Interviewer: The target is a partitioning protein from Pseudomonadaceae: MNTAAFASVAAYLLAMAVTAPEPVGLTVGVTTIVDVQQHYTIIDRIGTSYTGGPVLNLSEWEINIDGVTDIQLAFNAEGILDVATVKADKLHLDEVLNGLSNQLQISADQSSLGFENVTFMSGTIEVVVESHPLDPQFTVNYISAGFKHARIQAQRQYA

The starting minibinder is: MSEEERRRTARIIRLHSKRVDMGPLMNKEDRERHYREFSEAVDELHRQGYLTDEEYAKYKLGLELYKKYQAEMLKQ

Co-folded model of the target and the binder:
Amino acid sequence: MNTAAFASVAAYLLAMAVTAPEPVGLTVGVTTIVDVQQHYTIIDRIGTSYTGGPVLNLSEWEINIDGVTDIQLAFNAEGILDVATVKADKLHLDEVLNGLSNQLQISADQSSLGFENVTFMSGTIEVVVESHPLDPQFTVNYISAGFKHARIQAQRQYA
Amino acid sequence: MSEEERRRTARIIRLHSKRVDMGPLMNKEDRERHYREFSEAVDELHRQGYLTDEEYAKYKLGLELYKKYQAEMLKQ
């Protein structure tokens, strides 16, 4: 795992949002499941994503960035990364929001009363920062347009 | 209960908890299977005497609250 090159949680999460694919990073729409298998330890493979590929949990032992506590991945049927979900200690939330705001355009802010829900756009990729008052961690989701569409369609069939 | 039995119980709970937590990434069938498997694991551990009544009630309530939280997250 080459994540040791990132000095902070905010640097890591920004790199995932804006950096081209690297052996050390995860880039939605580009990174393949083979890339992940070569650079990370997969500790669980537990279901099928809305776009037809596996849903994986990576080893927290290989996440060598203090404050990053979980990385969850969903792939499409072609084995390309459709969602990366990274959980981190809320201590880092303001730094991450400031960093993303300096480099990306906010497309939505649905934050209220201790809830954070801020959506940024990086090309066609949505970067959603979420925080719930009762959760000691916050989440950054890097979401392909295809995955978002598939999940919305799945939700509508129950309405 | 031995320390080994306590560690095994904790490992089982952690495994199922993480699978439930990943629910927003997977289809409804898989997500609901993980909810069911968590509930069944907690029931079995309790039946075997590895969970107190308080721990059992906490995990069962916690699962129901977490299901509601995830349902709200999926609307976004």
């Amino acid at each position: 795992m080459n994540t040791a090159a990132f000095a902070s949680v905010a640097a890591y999460l920004l790199a995932m949002a804006v950096t081209a694919p690297e052996p050390v990073g995860l880039t939605v729409g580009v990174t393949t499941i083979v890339d992940v298998q070569q650079h990370y330890t997969i500790i669980d493979r537990i279901g099928t994503s809305y776009t037809g590929g596996p849903v994986l949990n990576l080893s927290e032992w290989e996440i060598n960035i203090d404050g990053v506590t979980d990385i969850q991945l969903a792939f499409n049927a072609e084995g390309i990364l459709d969602v990366a979900t990274v959980k981190a200690d809320k201590l880092h939330l303001d730094e991450v929001l400031n960093g993303l705001s300096n480099q990306l355009q906010i497309s939505a802010d649905q934050s209220s009363l201790g809830f954070e829900n801020v959506t940024f756009m990086s090309g066609t990729i949505e970067v959603v920062v979420e925080s719930h008052p009762l959760d000691p961690q916050f989440t950054v989701n890097y979401i392909s347009a295809g995955f978002k569409h598939a999940r919305i369609q799945a939700q509508r069939q129950y309405a | 209960m031995s320390e080994e039995e306590r560690r095994r119980t904790a490992r089982i709970i952690r495994l199922h908890s993480k699978r439930v937590d990943m629910g927003p990434l997977m289809n409804k069938e898989d997500r609901e299977r993980h909810y069911r498997e968590f509930s069944e694991a907690v029931d079995e551990l309790h039946r075997q005497g590895y969970l107190t009544d308080e721990e059992y009630a906490k995990y069962k309530l916690g699962l129901e609250l977490y299901k509601k939280y995830q349902a709200e997250m999926l609307k976004q």

Designer: Every structure and effect here comes from a computer model's assessment of the interface, not from measurement.

Interviewer: Binder Tyr69, in helix 3, rests against target His132. Would you expect tyrosine 69 to alanine to help the binder engage?

Designer: No, predicted engagement seems unaffected, so the baseline stays. Alanine makes no lasting contact, which suggests the ring's packing is dispensable here.

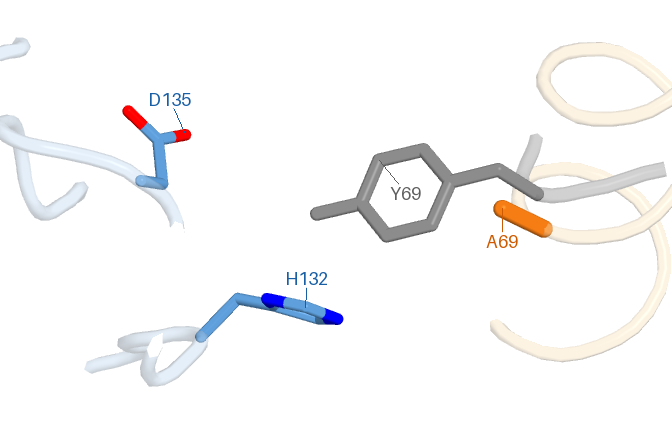
Tyrosine 69 to alanine, with the old side chain gray, the new one orange, and target His132 and Asp135 blue. Here and below, any dashes link polar atoms that lie close in one sampled model; the text goes by what most predictions agree on, which may be fewer bonds.

Interviewer: Asn27, in the loop after helix 1, forms a backbone-to-backbone hydrogen bond with target Thr48. Does asparagine 27 to leucine undermine what the baseline does well?

Designer: No, it builds on it, with a large predicted gain, and becomes the baseline. Leucine keeps that bond and packs against target Thr48, Ser49 and Tyr50. This added nonpolar packing probably outweighs contacts lost by binder Met22 and Leu25.

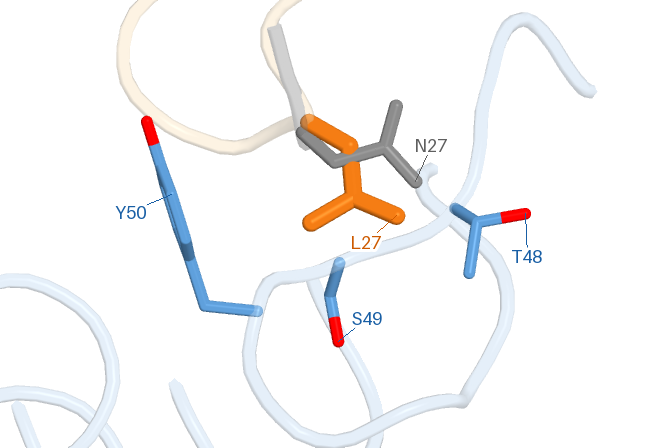
Asparagine 27 to leucine, beside target Thr48, Ser49 and Tyr50.

Interviewer: Arg19, in helix 1, forms a salt bridge with target Asp44 and leans on Ile46. Would the arginine 19 to tyrosine variant bind better or worse?

Designer: Worse than the baseline, by prediction. Tyrosine still meets Ile46 and hydrogen-bonds to Asp44, but a neutral hydroxyl is probably a poor substitute for the positive charge.

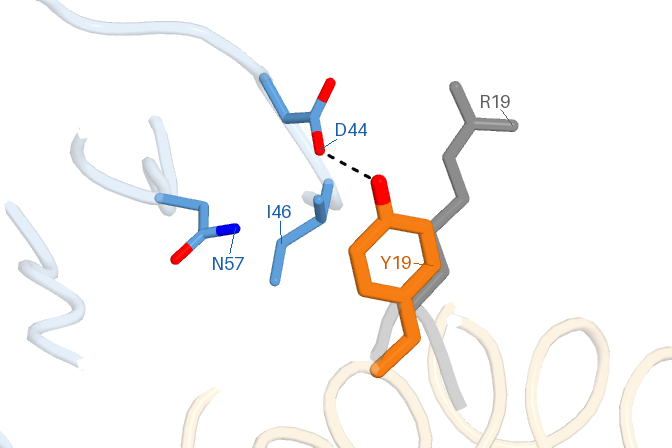
Arginine 19 to tyrosine, beside target Asp44, Ile46 and Asn57.

Interviewer: Gln76, the binder's last residue, grazes target Gln110 and Asn117. Which direction does binding move with glutamine 76 to arginine?

Designer: Nowhere; the prediction stays flat, and glutamine remains. Arginine only brushes those residues and target Lys148, apparently too lightly to matter.

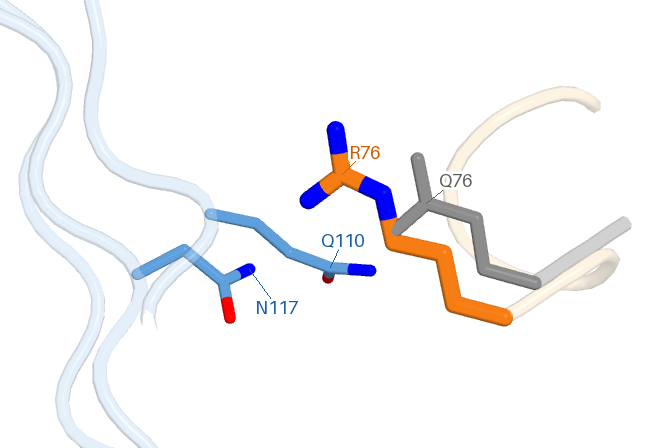
Glutamine 76 to arginine, near target Gln110 and Asn117.

Interviewer: Pro24, late in helix 1, hydrogen-bonds through its backbone to target Arg151. Should proline 24 to glutamine help?

Designer: No, it is expected to hinder engagement greatly. That bond survives, but binder Asp21 loses its hydrogen bond to target Gln72, and binder Leu27 leaves target Ser49. Proline's rigidity may hold this stretch in shape.

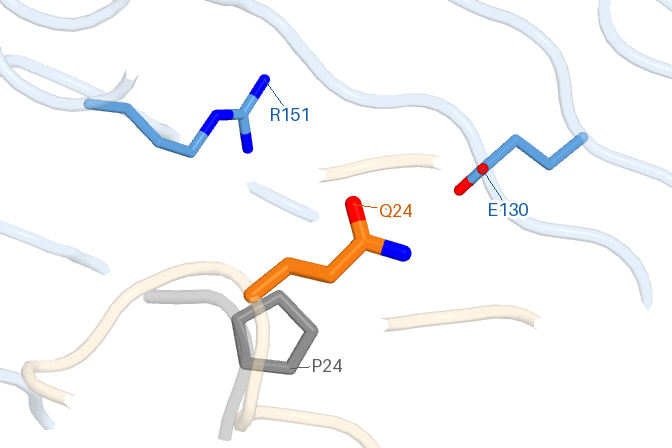
Proline 24 to glutamine, with target Glu130 and Arg151.

Interviewer: Arg31, in helix 2, hydrogen-bonds to target Tyr50. Does arginine 31 to lysine undermine the baseline?

Designer: Yes, severely, in the model. Lysine keeps the charge but finds no stable partner, and other contacts rearrange. Arginine's longer reach and forked hydrogen-bonding tip probably matter more than charge alone.

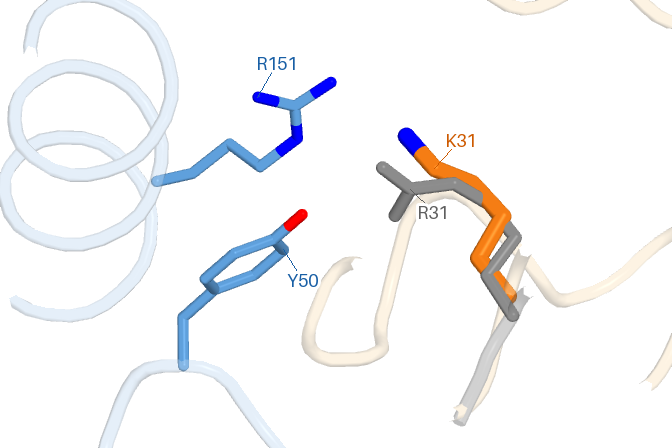
Arginine 31 to lysine, with target Tyr50 and Arg151.

Interviewer: Met26, in the binder's loop, packs against target Ile46 and Val55 and makes a backbone hydrogen bond to Tyr50. Would the methionine 26 to glutamine variant bind the target better or worse than the baseline?

Designer: Far worse, as computed. The model cannot place this variant reliably, so its contacts are unknown. A polar amide plausibly suits that hydrophobic patch poorly.

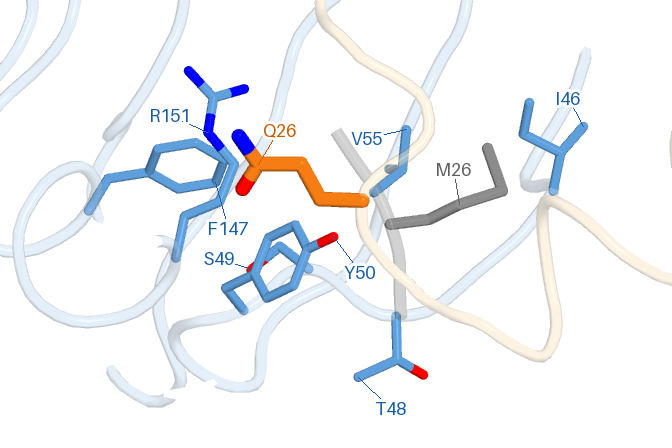
Methionine 26 to glutamine, overlaid on the baseline's pose, with target Ile46, Tyr50 and Val55.

Interviewer: Back at the tail, Gln76 skims target Gln110 and Asn117. Where does binding go with glutamine 76 to leucine?

Designer: Downward, in the prediction. Leucine holds no steady contact. Since arginine is tolerated, this end may prefer a polar residue, though such faint contacts explain little.

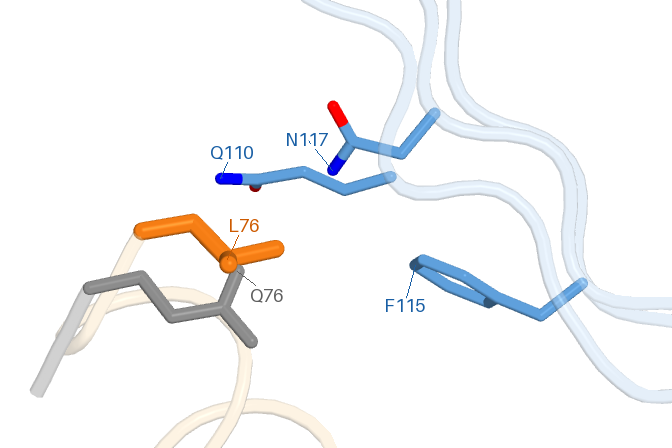
Glutamine 76 to leucine, near target Gln110, Phe115 and Asn117.

Interviewer: Lys28 begins helix 2 and lies against target Tyr158. Would you expect lysine 28 to alanine to help?

Designer: No, modelled engagement seems unchanged, and lysine stays. Alanine scarcely reaches Tyr158, so that contact probably contributes little.

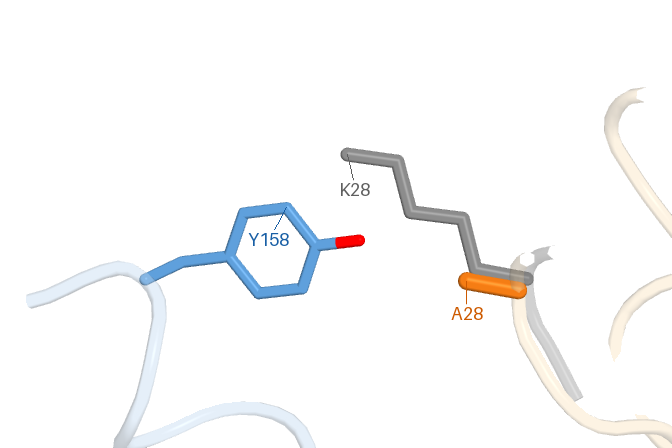
Lysine 28 to alanine, beside target Tyr158.

Interviewer: Lys18, in helix 1, hydrogen-bonds to target Asn57 and forms a salt bridge with Asp70. Does lysine 18 to tyrosine undermine the baseline?

Designer: Yes, predicted binding falls sharply. Tyrosine touches target Asn57 and Asp44 and hydrogen-bonds to the latter, but this apparently cannot replace the charge pairing with Asp70.

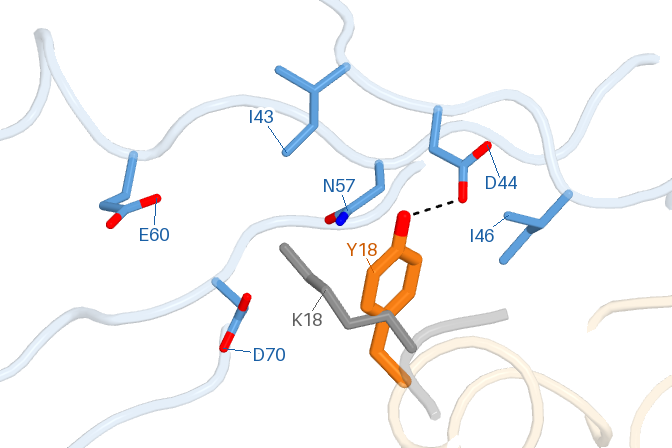
Lysine 18 to tyrosine, with target Asp44, Asn57 and Asp70.

Interviewer: Binder Leu27 lies along target Thr48, Ser49 and Tyr50. Would the leucine 27 to serine variant bind better or worse?

Designer: Far worse, by prediction, and no dependable binding arrangement emerges. Serine is probably too small and polar to supply leucine's packing.

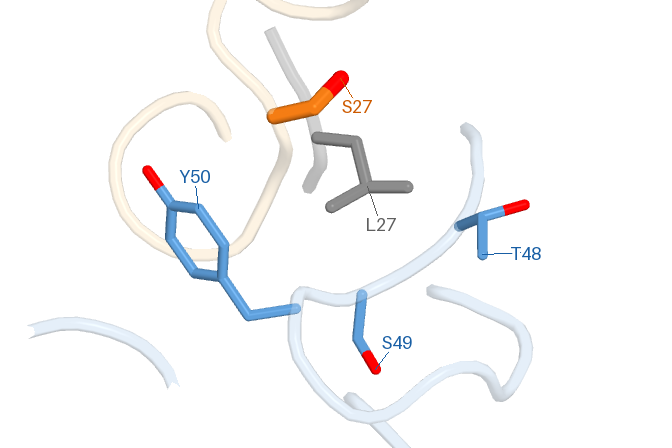
Leucine 27 to serine, with target Thr48, Ser49 and Tyr50.

Interviewer: Leu74, in helix 3, contacts target Arg151. Which way does binding move with leucine 74 to isoleucine?

Designer: Upward in the model, so this swap joins Leu27 in the baseline. Isoleucine touches both Arg151 and Gln155, perhaps because its earlier branch fits that target helix better. Binder Tyr69 also gains a hydrogen bond to target Glu130, and binder Gln76 a backbone one to target Lys148.

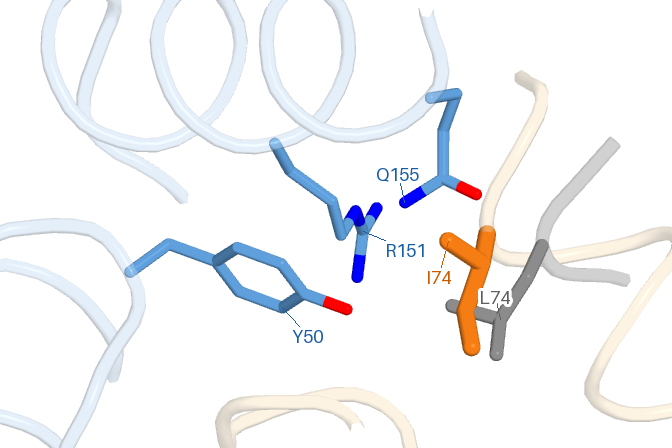
Leucine 74 to isoleucine, beside target Arg151 and Gln155.

Interviewer: In this baseline, Arg19 still pairs with target Asp44 and touches Ile46. Would arginine 19 to tyrosine help now?

Designer: No, it is again predicted to hinder engagement. Tyrosine packs against both and hydrogen-bonds to Asp44, yet the salt bridge is gone, reinforcing the case for a positive charge here.

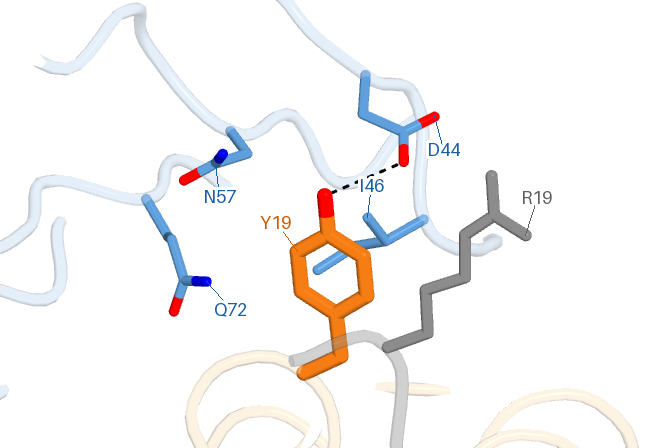
Arginine 19 to tyrosine, with target Asp44, Ile46, Asn57 and Gln72.

Interviewer: Binder Leu27 retains its packing and its backbone bond with target Thr48. Does leucine 27 to tyrosine undermine the baseline?

Designer: Yes, the computed loss is large. Tyrosine touches target Tyr50, Ala154 and Tyr158, and the Thr48 bond disappears. The bulky ring seems to pull the loop away from the target's strand.

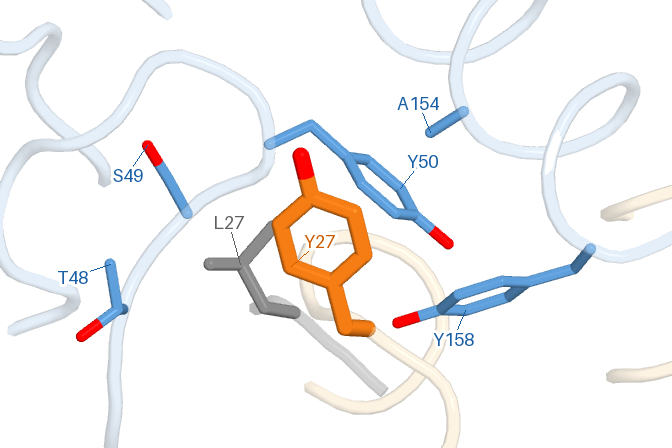
Leucine 27 to tyrosine, with target Thr48, Tyr50, Ala154 and Tyr158.

Interviewer: Binder Met26 sits on target Ile46 and Val55. Would the methionine 26 to leucine variant bind better or worse?

Designer: Far worse, the model predicts. Leucine keeps methionine's contacts and adds target Gly47, so local contacts don't explain it. Binder Met22 and Leu25 change partners, hinting that the site needs a flexible, unbranched chain as well as a nonpolar one.

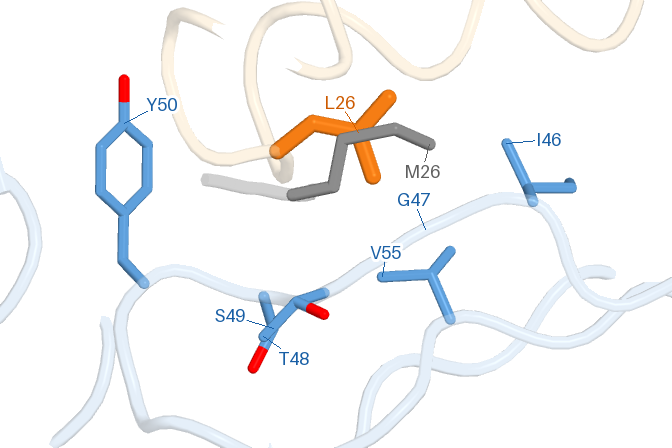
Methionine 26 to leucine, beside target Ile46, Gly47 and Val55.

Interviewer: Met73, in helix 3, only brushes target Asn117, Glu130 and Arg151. Which direction does binding take with methionine 73 to asparagine?

Designer: Steeply downward, as modelled. Asparagine makes no lasting contact, and binder Tyr69 and Gln76 lose their recently gained hydrogen bonds. Methionine may help position this end of the helix despite touching so little.

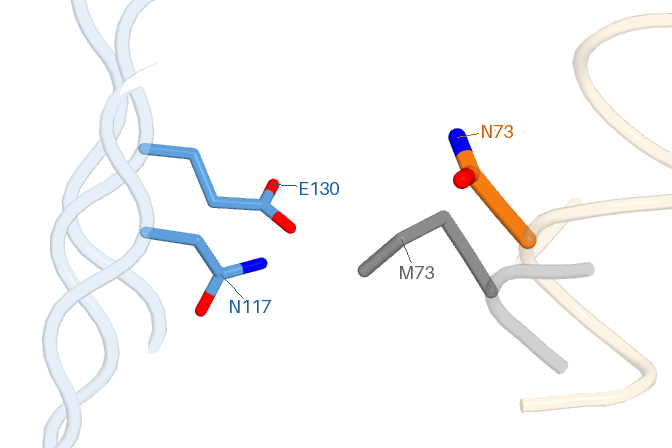
Methionine 73 to asparagine, near target Asn117 and Glu130.

Interviewer: Leu25 ends helix 1, against target Val55, Gln72, Ala74 and Val83. Would you expect leucine 25 to phenylalanine to help?

Designer: Yes, it is predicted to help, and it enters the baseline. The ring keeps target Val83 and trades the others for Thr85, Asn141, Ile143 and Phe147, probably filling a largely hydrophobic pocket better. Binder Arg14 also gains salt bridges to target Glu60 and Asp70, which may contribute.

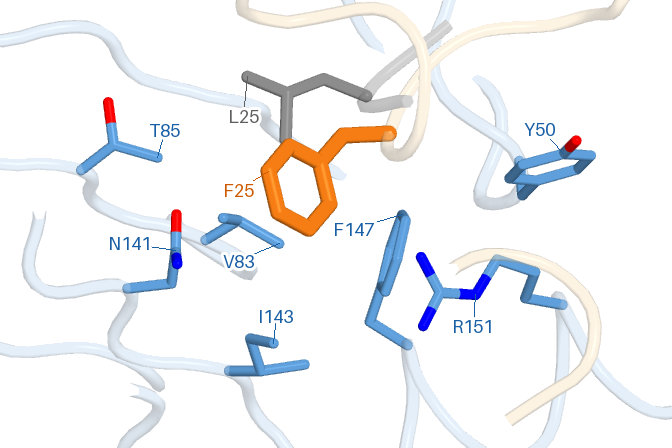
Leucine 25 to phenylalanine, among target Val83, Thr85, Asn141, Ile143 and Phe147.

Interviewer: His34, in helix 2, touches target Ile46 and hydrogen-bonds to its backbone. Does histidine 34 to isoleucine undermine the baseline?

Designer: Yes, predicted binding weakens. Isoleucine preserves the packing, but its side chain cannot hydrogen-bond, which is the likely cost.

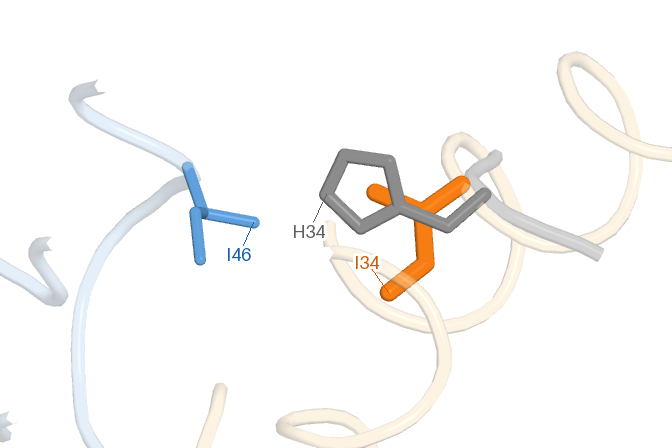
Histidine 34 to isoleucine, beside target Ile46.

Interviewer: Binder Phe25 nestles among target Val83, Thr85, Asn141, Ile143 and Phe147. Would the phenylalanine 25 to histidine variant bind better or worse?

Designer: Worse than the baseline, as computed. Histidine keeps Val83 and Phe147 and hydrogen-bonds to Asn141, but loses Thr85 and Ile143. The smaller, more polar ring probably fills the pocket less well.

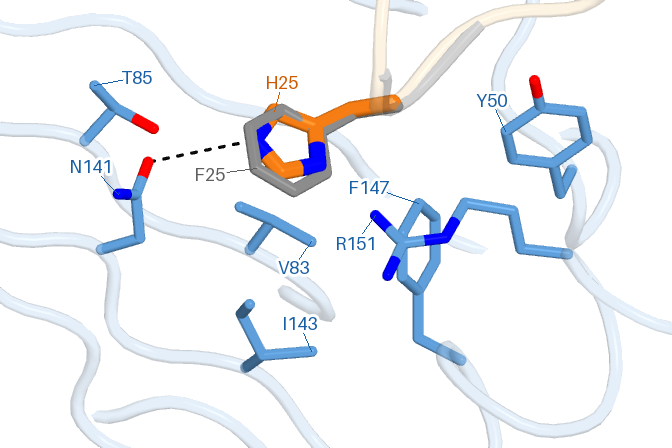
Phenylalanine 25 to histidine, among target Val83, Asn141, Ile143 and Phe147.

Interviewer: Which design comes out best overall?

Designer: The one combining asparagine 27 to leucine, leucine 74 to isoleucine and leucine 25 to phenylalanine. Its interface is confidently modelled, and its predicted binding is far better than the starting design's: MSEEERRRTARIIRLHSKRVDMGPFMLKEDRERHYREFSEAVDELHRQGYLTDEEYAKYKLGLELYKKYQAEMIKQ

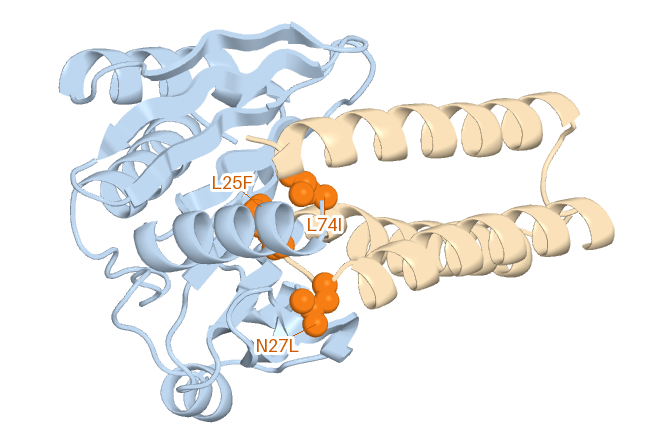
The final complex, with the target pale blue, the binder pale orange, and side chains that differ from the start as orange spheres.

Interviewer: So what does this target want from a binder?

Designer: The predictions favor a closely fitted nonpolar center. Binder Met22 and Met26 cover target Ile46 and Val55, while a phenylalanine at binder position 25 reaches target Ile143 and Phe147. Position 27 does best with leucine, which packs while keeping the backbone bond to target Thr48. In helix 3, they favor methionine at 73 and isoleucine at 74.

Around that center, they favor positive side chains facing acidic ones: binder Lys18 and Arg19 opposite target Asp70 and Asp44, with possible help from binder Arg14. They also favor keeping the binder's hydrogen-bonding Arg31 and His34 and its rigid Pro24. Alanine is tolerated at 28, and at 69 in the starting design, though Tyr69 makes new contacts later.

The binder swaps they disfavor put polar residues at 25, 26 or 73, a tiny or bulky one at 27, tyrosine at 18 or 19, or leucine at 76. Even conservative swaps deserve caution, since leucine at 26 and lysine at 31 both carry large predicted losses.